The target is the small ribosomal subunit protein uS7 from Synechococcus sp.: MSRRNRAPRRDVPPDPKYGSRLVTMLIHKLMMRGKASLAARILYDALEIVRERTGQDPLPVLENAVRNATPLVEVKARRVGGATYQVPVEVRAERGTSLALRWLVTFSRTRPGRTMSAKLANEIIDAANETGNAIRRREEVHRMAEANKAFAHYRY

Our starting design is an 85-residue minibinder: DYERRLEIVLKIYLNFAEMMEELIEEMGKEDLKDVYEIQKDFREQFSERFKKRAGKMSEELREKFRELINRFKELLEKLKKKIEQ

Structure prediction before any mutation:
Amino acid sequence: MSRRNRAPRRDVPPDPKYGSRLVTMLIHKLMMRGKASLAARILYDALEIVRERTGQDPLPVLENAVRNATPLVEVKARRVGGATYQVPVEVRAERGTSLALRWLVTFSRTRPGRTMSAKLANEIIDAANETGNAIRRREEVHRMAEANKAFAHYRY
Amino acid sequence: DYERRLEIVLKIYLNFAEMMEELIEEMGKEDLKDVYEIQKDFREQFSERFKKRAGKMSEELREKFRELINRFKELLEKLKKKIEQ
């Protein structure tokens, strides 16, 4: 008898400024120790920096950044005879968005810059232009899925 | 670009199919049984995704995905035969 191993999905409300679920999801990824108001300030400041530097509405820019950074395929590891057997699996839309948002945040933190808002803005702008660290991570995930290196045990 | 994204997926799965076709020639029966179950589940999920989005693809891309589905089907048949030997 099968069991459900996955928590139910939560509806994420749109954010109050842009009316976007994506913005709320990104605020959640930015949160540390439950500090939602700080994360929201960081994100809204970052989006204003995006507006200033691109001359564009920041929501479409963010949407493009997330779409570009969303992986399409990743490997899922399985054990076969004591070896790892990696199966390429298409990434579900919700997981893909979650990964893209996580990469935008984590790679922003390692960028040079005076403030987190400036670092995040630059990573968003770069991803919207198909460059930057989140895009490089997506490319790495695709290369791993394409290379199937887990089969090296059988190939020597 | 939706079609460009699908071509990336197609390329990865074609490479996977080619590697599996070669690799199963070297596997013992215990490993082949485990691989068969994994590949069966994989093909079922892949076919379901194709059916849901086939109408959104160009005819050329649809044909490439259909050939890939057939290739995984033949892989499963080959696996089953090797297990029975």
């Amino acid at each position: 008898m099968s069991r459900r191993n996955r928590a139910p999905r939560r509806d994420v409300p749109p954010d109050p400024k842009y009316g976007s679920r994506l913005v709320t999801m990104l605020i959640h990824k930015l949160m540390m120790r439950g500090k939602a108001s700080l994360a929201a300030r960081i994100l809204y400041d970052a989006l204003e920096i995006v507006r200033e530097r691109t001359g564009q509405d920041p929501l479409p820019v963010l949407e493009n950044a997330v779409r570009n950074a969303t992986p399409l395929v990743e490997v899922k590891a399985r054990r076969v005879g004591g070896a790892t057997y990696q199966v390429p699996v298409e990434v579900r839309a919700e997981r893909g968005t979650s990964l893209a948002l996580r990469w935008l945040v984590t790679f922003s933190r390692t960028r040079p810059g005076r403030t987190m808002s400036a670092k995040l803005a630059n990573e968003i702008i770069d991803a919207a232009n198909e460059t930057g660290n989140a895009i490089r991570r997506r490319e790495e995930v695709h290369r791993m899925a394409e290379a199937n290196k887990a089969f090296a045990h059988y190939r020597y | 670009d939706y079609e460009r994204r699908l071509e990336i997926v197609l390329k990865i799965y074609l490479n996977f199919a080619e590697m599996m076709e070669e690799l199963i020639e070297e596997m013992g029966k215990e490993d082949l049984k485990d691989v068969y179950e994994i590949q069966k589940d994989f093909r079922e999920q892949f076919s379901e995704r194709f059916k849901k989005r086939a109408g959104k693809m160009s005819e050329e891309l649809r044909e490439k995905f259909r050939e890939l589905i057939n290739r995984f089907k033949e892989l499963l048949e080959k696996l089953k035969k090797k297990i029975e030997q």

The site on the target combines strands carrying V73, R78, V80, Y85, V87, P88 and E90, the loop residue L72, and a helix that runs through H142 and E146 into a loop with N148 and F151. The binder lays its first two helices across this surface. Every structure and every effect on binding here is a prediction, presumably a reasonable guess, but never a measurement.

Each mutant is built on the current lead. In the swaps and in what follows, the residue doing the touching is the binder's, and the residues it touches are the target's.

We begin with F16W and M19N, both in helix 1. F16 rests against V87, P88, N148 and F151, while M19 touches N148 and F151. The predicted effect is positive. W16 leaves F151, reaches Y85, and hydrogen bonds to N148 and the backbone of Q86; N19 hardly meets the target. Tryptophan's larger ring and its hydrogen-bond donor plausibly suit this partly polar patch, though the swaps cannot be separated. Both enter the current lead.

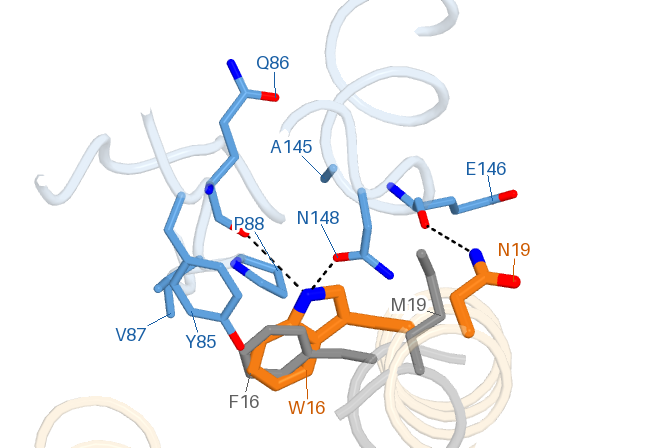
F16W and M19N near target Y85, V87, P88 and N148, with old side chains gray, new ones orange and target residues blue. In every panel, a dashed line is a polar contact in that particular model; the text counts only contacts that most of the models share.

Next come N19R and D34S. N19 grazes E146 and N148, and D34, in helix 2, leans on V80. The prediction is essentially unchanged, so the current lead stays. R19 lies near the target's R155, a like charge, while S34 keeps the V80 contact. Neither original side chain seems critical in this setting.

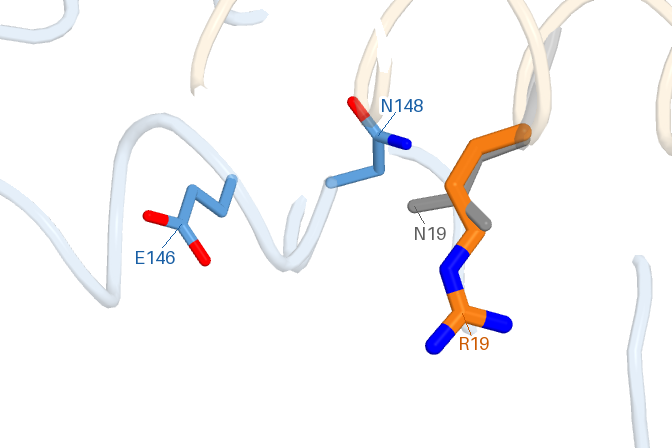
N19R beside target E146 and N148.

Now take V9A with E26H. V9 sits against V73 and E90, whereas E26 only brushes Y154 and R155. The modelled interface deteriorates sharply. A9 scarcely reaches V73, H26 remains peripheral, and the binder's Y13 loses its hydrogen bond to the P88 backbone. Alanine is probably too small to fill valine's place.

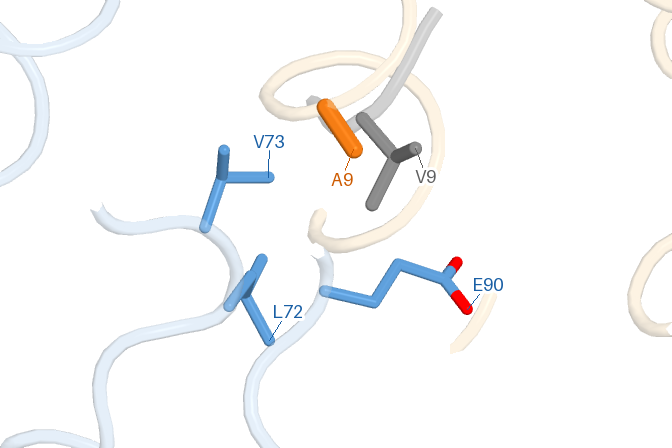
V9A with target L72, V73 and E90.

V9L and Y13N change neighbouring turns of helix 1. V9 touches V73 and E90; Y13 lies on P88 and E90 and hydrogen bonds to the backbone of both. This mutant comes out far behind in the prediction, with no reliable placement on the target. Asparagine presumably cannot match tyrosine's reach, and leucine may also fit poorly.

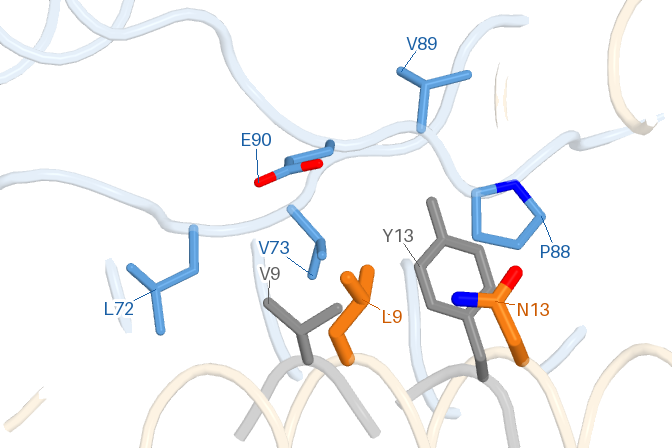
V9L and Y13N facing target V73, P88 and E90.

We turn to R5K and D31P. R5 touches L72, while D31 touches V80 and hydrogen bonds to Y154. Here the modelled interface improves, and both swaps are carried forward. K5 keeps the L72 contact, P31 only skims V80, and the binder's Y13 gains V73. These contacts do not really explain the gain. Proline can suit the start of a helix, which is one possibility for position 31.

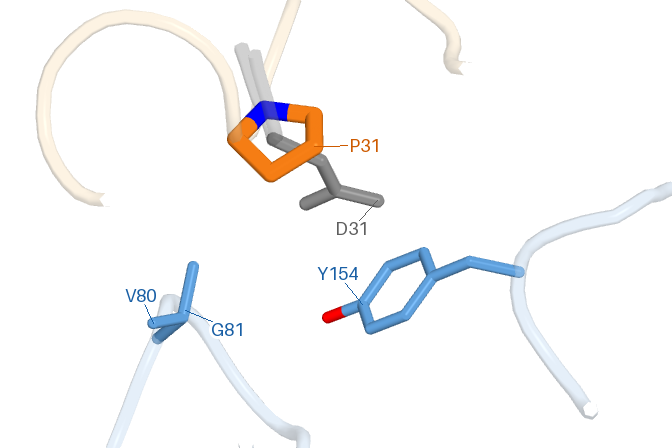
D31P near target V80, G81 and Y154.

Consider Y13E with Q39R. Y13 covers V73, P88 and E90 and holds its backbone hydrogen bonds, while Q39 hydrogen bonds to Y85. The predicted effect is strongly negative, and no convincing complex emerges. Glutamate would remove the ring and put a negative charge beside the target's E90; arginine could meanwhile be repelled by the target's R78.

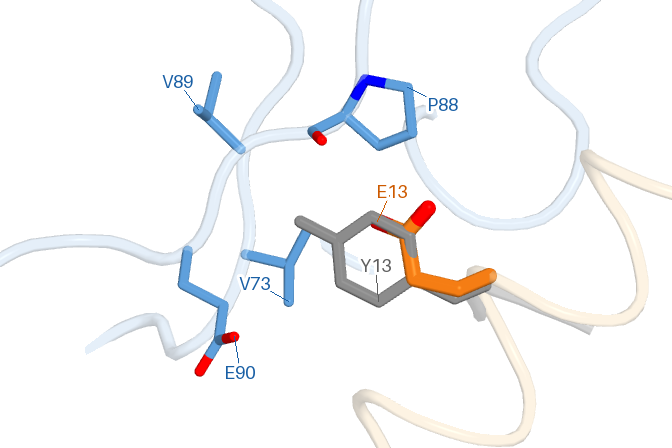
Y13E, laid onto the earlier design's pose, with target V73, P88 and E90.

Another mutant combines V9H and F42Y. V9 nestles among L72, V73 and E90, and F42, in helix 2, just reaches V87 and P88. It falls far behind in the prediction, which cannot settle on a pose. A polar ring in valine's small, largely hydrophobic space is a likely cause, although this pair alone cannot tell us.

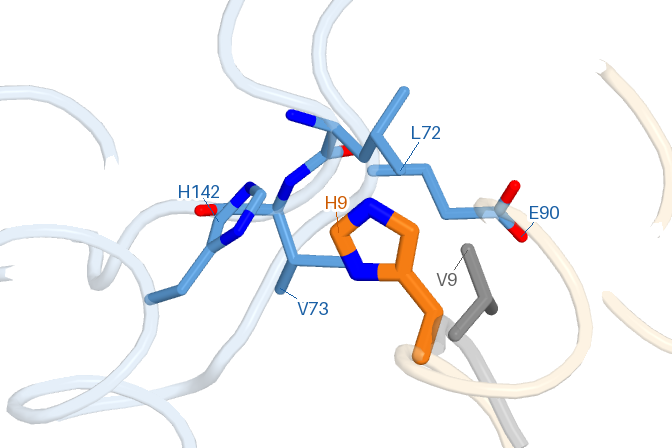
V9H, laid onto the earlier design's pose, with target L72, V73, E90 and H142.

Then we have M27Y and R49G. M27, in the loop between the helices, touches F151; R49 lies against E90 and forms a salt bridge with it. The modelled interface deteriorates badly. Y27 meets R155 instead, G49 loses the salt bridge, and the binder's V9 and Y13 lose their packing against E90. Glycine both removes the charge and tends to destabilise a helix, so it is the natural suspect.

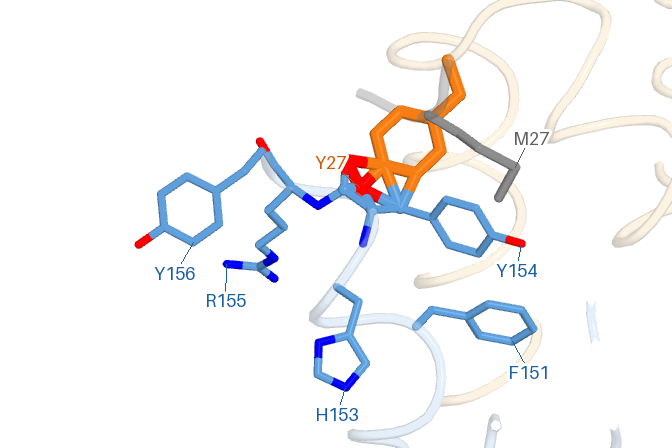
M27Y near target F151, Y154 and R155.

What about V9E with Y13F? V9 contacts L72, V73 and E90, and Y13 both packs on the strands and hydrogen bonds to the P88 and E90 backbone. The predicted effect is severely negative, leaving no trustworthy pose. Phenylalanine lacks the hydroxyl for those bonds, and glutamate would bring charge into a mostly hydrophobic spot beside the target's E90. Either might be enough.

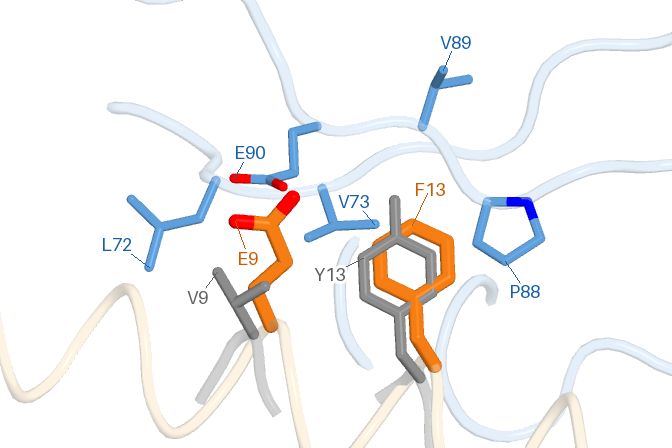
Y13F and V9E, laid onto the earlier design's pose, with target L72, V73, P88 and E90.

K5D and Y13W follow. K5 touches L72, and Y13 has the same packing and backbone bonds as before. The mutant comes out behind in the prediction. D5 keeps L72 and gains a salt bridge with R138. W13 still lies on P88 and E90 but makes neither backbone bond, and the binder's V9 loses V73 and E90. The new charge pair apparently cannot make up for the disturbed strand contacts.

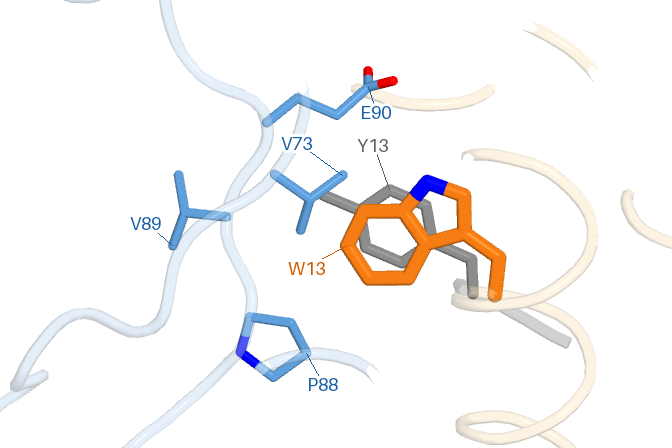
Y13W with target V73, P88 and E90.

Now pair L23Q with F42Y. L23 rests on F151, and F42 is barely within reach of V87 and P88. The mutant comes out ahead in the prediction, and both swaps join the current lead. Q23 hydrogen bonds to the N148 backbone, while Y42 packs against V87 and hydrogen bonds to the P88 backbone. The binder's D34 also gains a hydrogen bond with Y85. Both new side chains seem to satisfy exposed backbone groups, so credit cannot go to one alone. Since Y42 is accommodated here, V9H looks more responsible for the earlier setback.

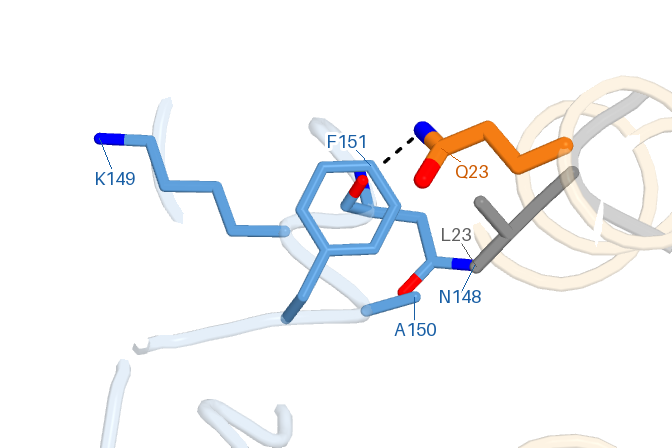
L23Q, with the old binder laid onto the new pose, near target N148, K149 and F151.

Staying in helix 2, we try D34F and D41E. D34 touches V80 and Y85 and hydrogen bonds to the latter; D41 forms a salt bridge with R78. The modelled interface deteriorates drastically, with no dependable pose. Glutamate preserves the charge at 41, so the likelier problem is a bulky ring at 34 that cannot make the hydrogen bond.

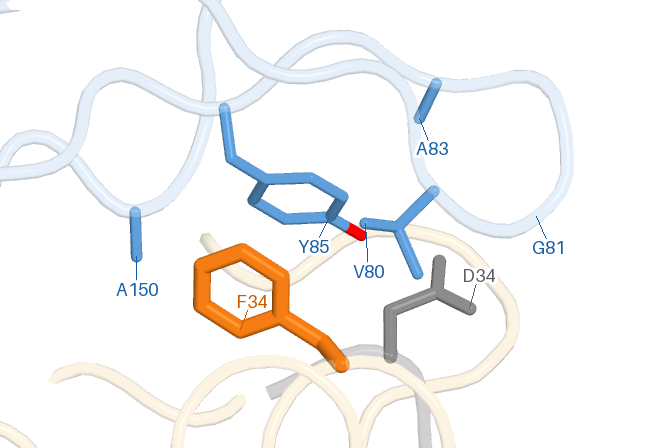
D34F, laid onto the earlier design's pose, with target V80, G81 and Y85.

V9L and I38W each enlarge a hydrophobic residue. V9 meets L72, V73 and E90, while I38 meets V80, Y85 and V87. The predicted effect is heavily negative. L9 loses L72, W38 trades V80 for R78, and the binder's Y13 and Q23 lose their bonds to the P88 and N148 backbone, respectively. Extra bulk at either position may push the helices out of their fit.

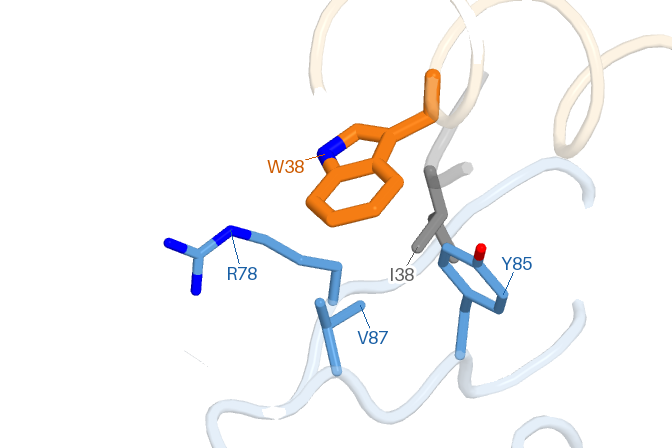
I38W, with the old binder laid onto the new pose, beside target R78, Y85 and V87.

Next are N19P and D34W. N19 by now hydrogen bonds to the E146 backbone, and D34 sits against V80 and Y85. This pair lands far behind in the prediction, without a credible binding mode. Proline in mid-helix is likely to kink helix 1, and tryptophan may crowd the target around V80.

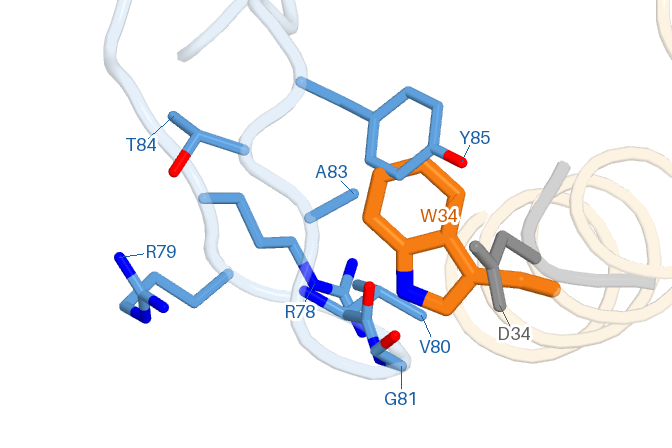
D34W, laid onto the earlier design's pose, with target V80, G81, A83 and Y85.

We move to Q23I and Y42W. Q23 hydrogen bonds to the N148 backbone; Y42 touches V87 and hydrogen bonds to the P88 backbone. The modelled interface deteriorates greatly. I23 merely rests on N148 and W42 on P88, with both hydrogen bonds gone. That supports the idea that correctly placed polar groups matter more here than added hydrophobic surface.

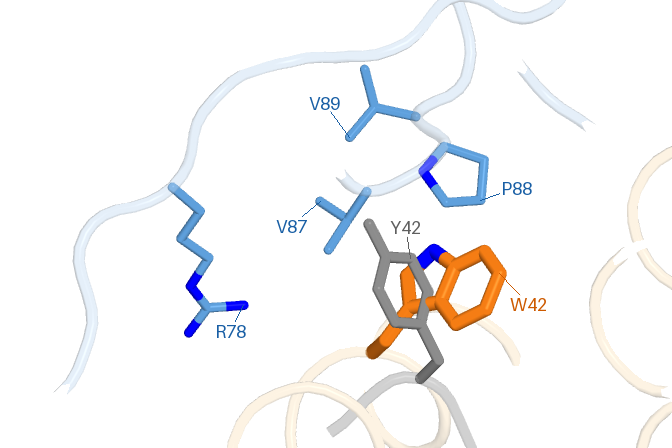
Y42W near target R78, V87 and P88.

D34E and D41E each lengthen an acid. D34 contacts V80 and hydrogen bonds to Y85, and D41 pairs with R78. The predicted effect is about neutral, and we keep the current lead. The glutamates preserve these interactions, though the binder's Y13 and Q23 lose their bonds to the E90 and N148 backbone. Not every backbone bond is indispensable, it seems. The tolerance of E41 also points to D34F as the trouble in the earlier pair.

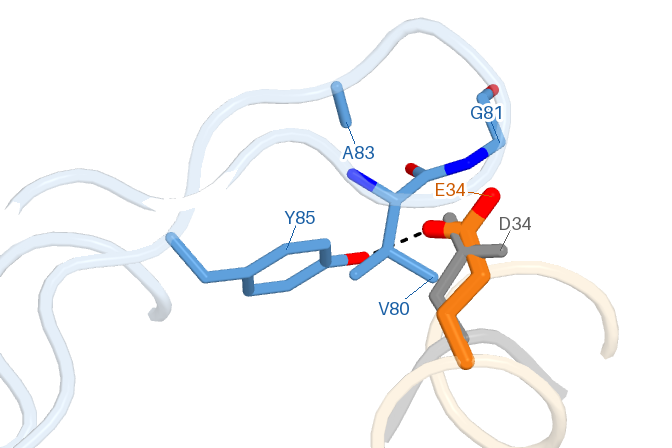
D34E beside target V80, G81 and Y85.

Now Y13W comes with R49K. Y13 touches V73 and P88 and bonds to the P88 and E90 backbone, while R49 forms its salt bridge with E90. The predicted effect is negative. K49 retains the salt bridge; W13 packs against V73, P88 and V89 but again makes neither backbone bond. Tryptophan probably supplies the ring without putting a donor where tyrosine does.

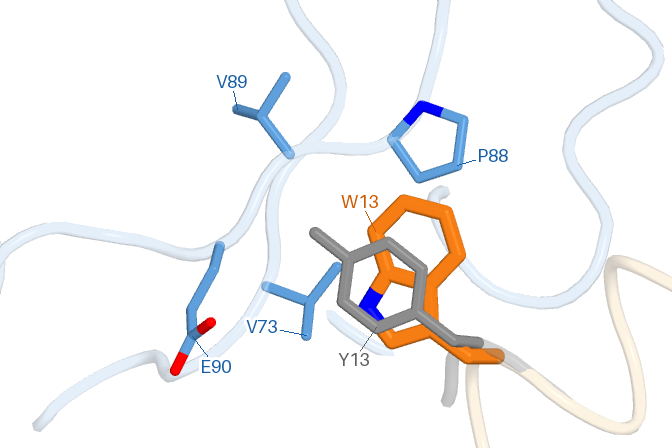
Y13W with target V73, P88, V89 and E90.

Take V9K with D34L. V9 is tucked among L72, V73 and E90, and D34 lies on V80 and bonds to Y85. The mutant trails far behind in the prediction, and its position on the target is unresolved. Lysine might seem a partner for E90, but is probably too long and charged for this space, and leucine gives up the hydrogen bond to Y85.

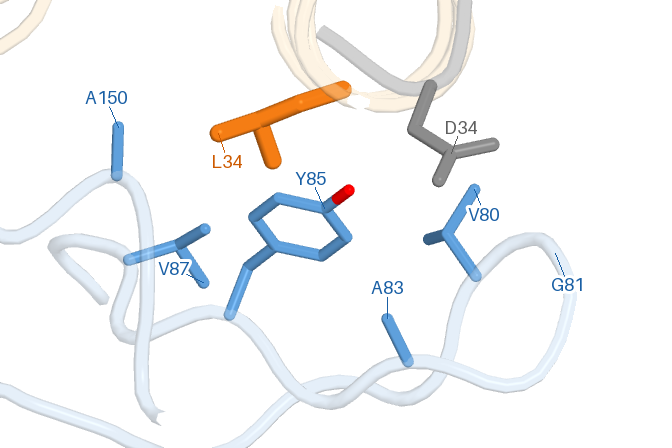
D34L, laid onto the earlier design's pose, with target V80, Y85 and V87.

The best design overall carries R5K, F16W, M19N, L23Q, D31P and F42Y. It comes out far ahead of the start in the prediction, with a confidently modelled interface: DYERKLEIVLKIYLNWAENMEEQIEEMGKEPLKDVYEIQKDYREQFSERFKKRAGKMSEELREKFRELINRFKELLEKLKKKIEQ

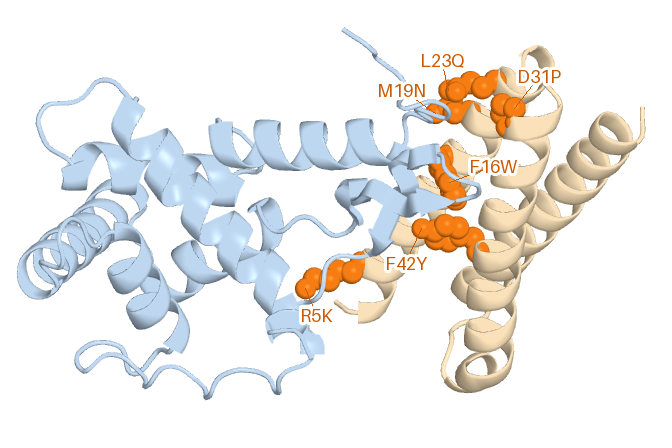
The whole final complex, with the target pale blue, the binder pale orange and side chains that differ from the start as orange spheres.

So what does this target want from a binder? The predictions favor a compact hydrophobic core with hydrogen bonds to the target's backbone, bearing in mind that every swap comes with a partner. In helix 1, they favor valine at 9 against L72, V73 and E90, and tyrosine at 13 reaching the P88 and E90 backbone; every mutant that changes either falls behind. They also favor tryptophan at 16 over V87, P88 and N148, and glutamine at 23 by the N148 backbone.

In helix 2, the predictions favor isoleucine at 38 against V80, Y85 and V87, and tyrosine at 42 bonding to the P88 backbone. Position 34 suits a small or acidic polar residue near V80 and Y85, position 41 an acid facing R78, and position 49 a positive charge facing E90.

The changes to avoid, on these predictions, are resizing or charging position 9, replacing the tyrosine at 13, putting large hydrophobic residues at 34, using tryptophan at 38 or 42, and placing proline or glycine in the middle of an interface helix.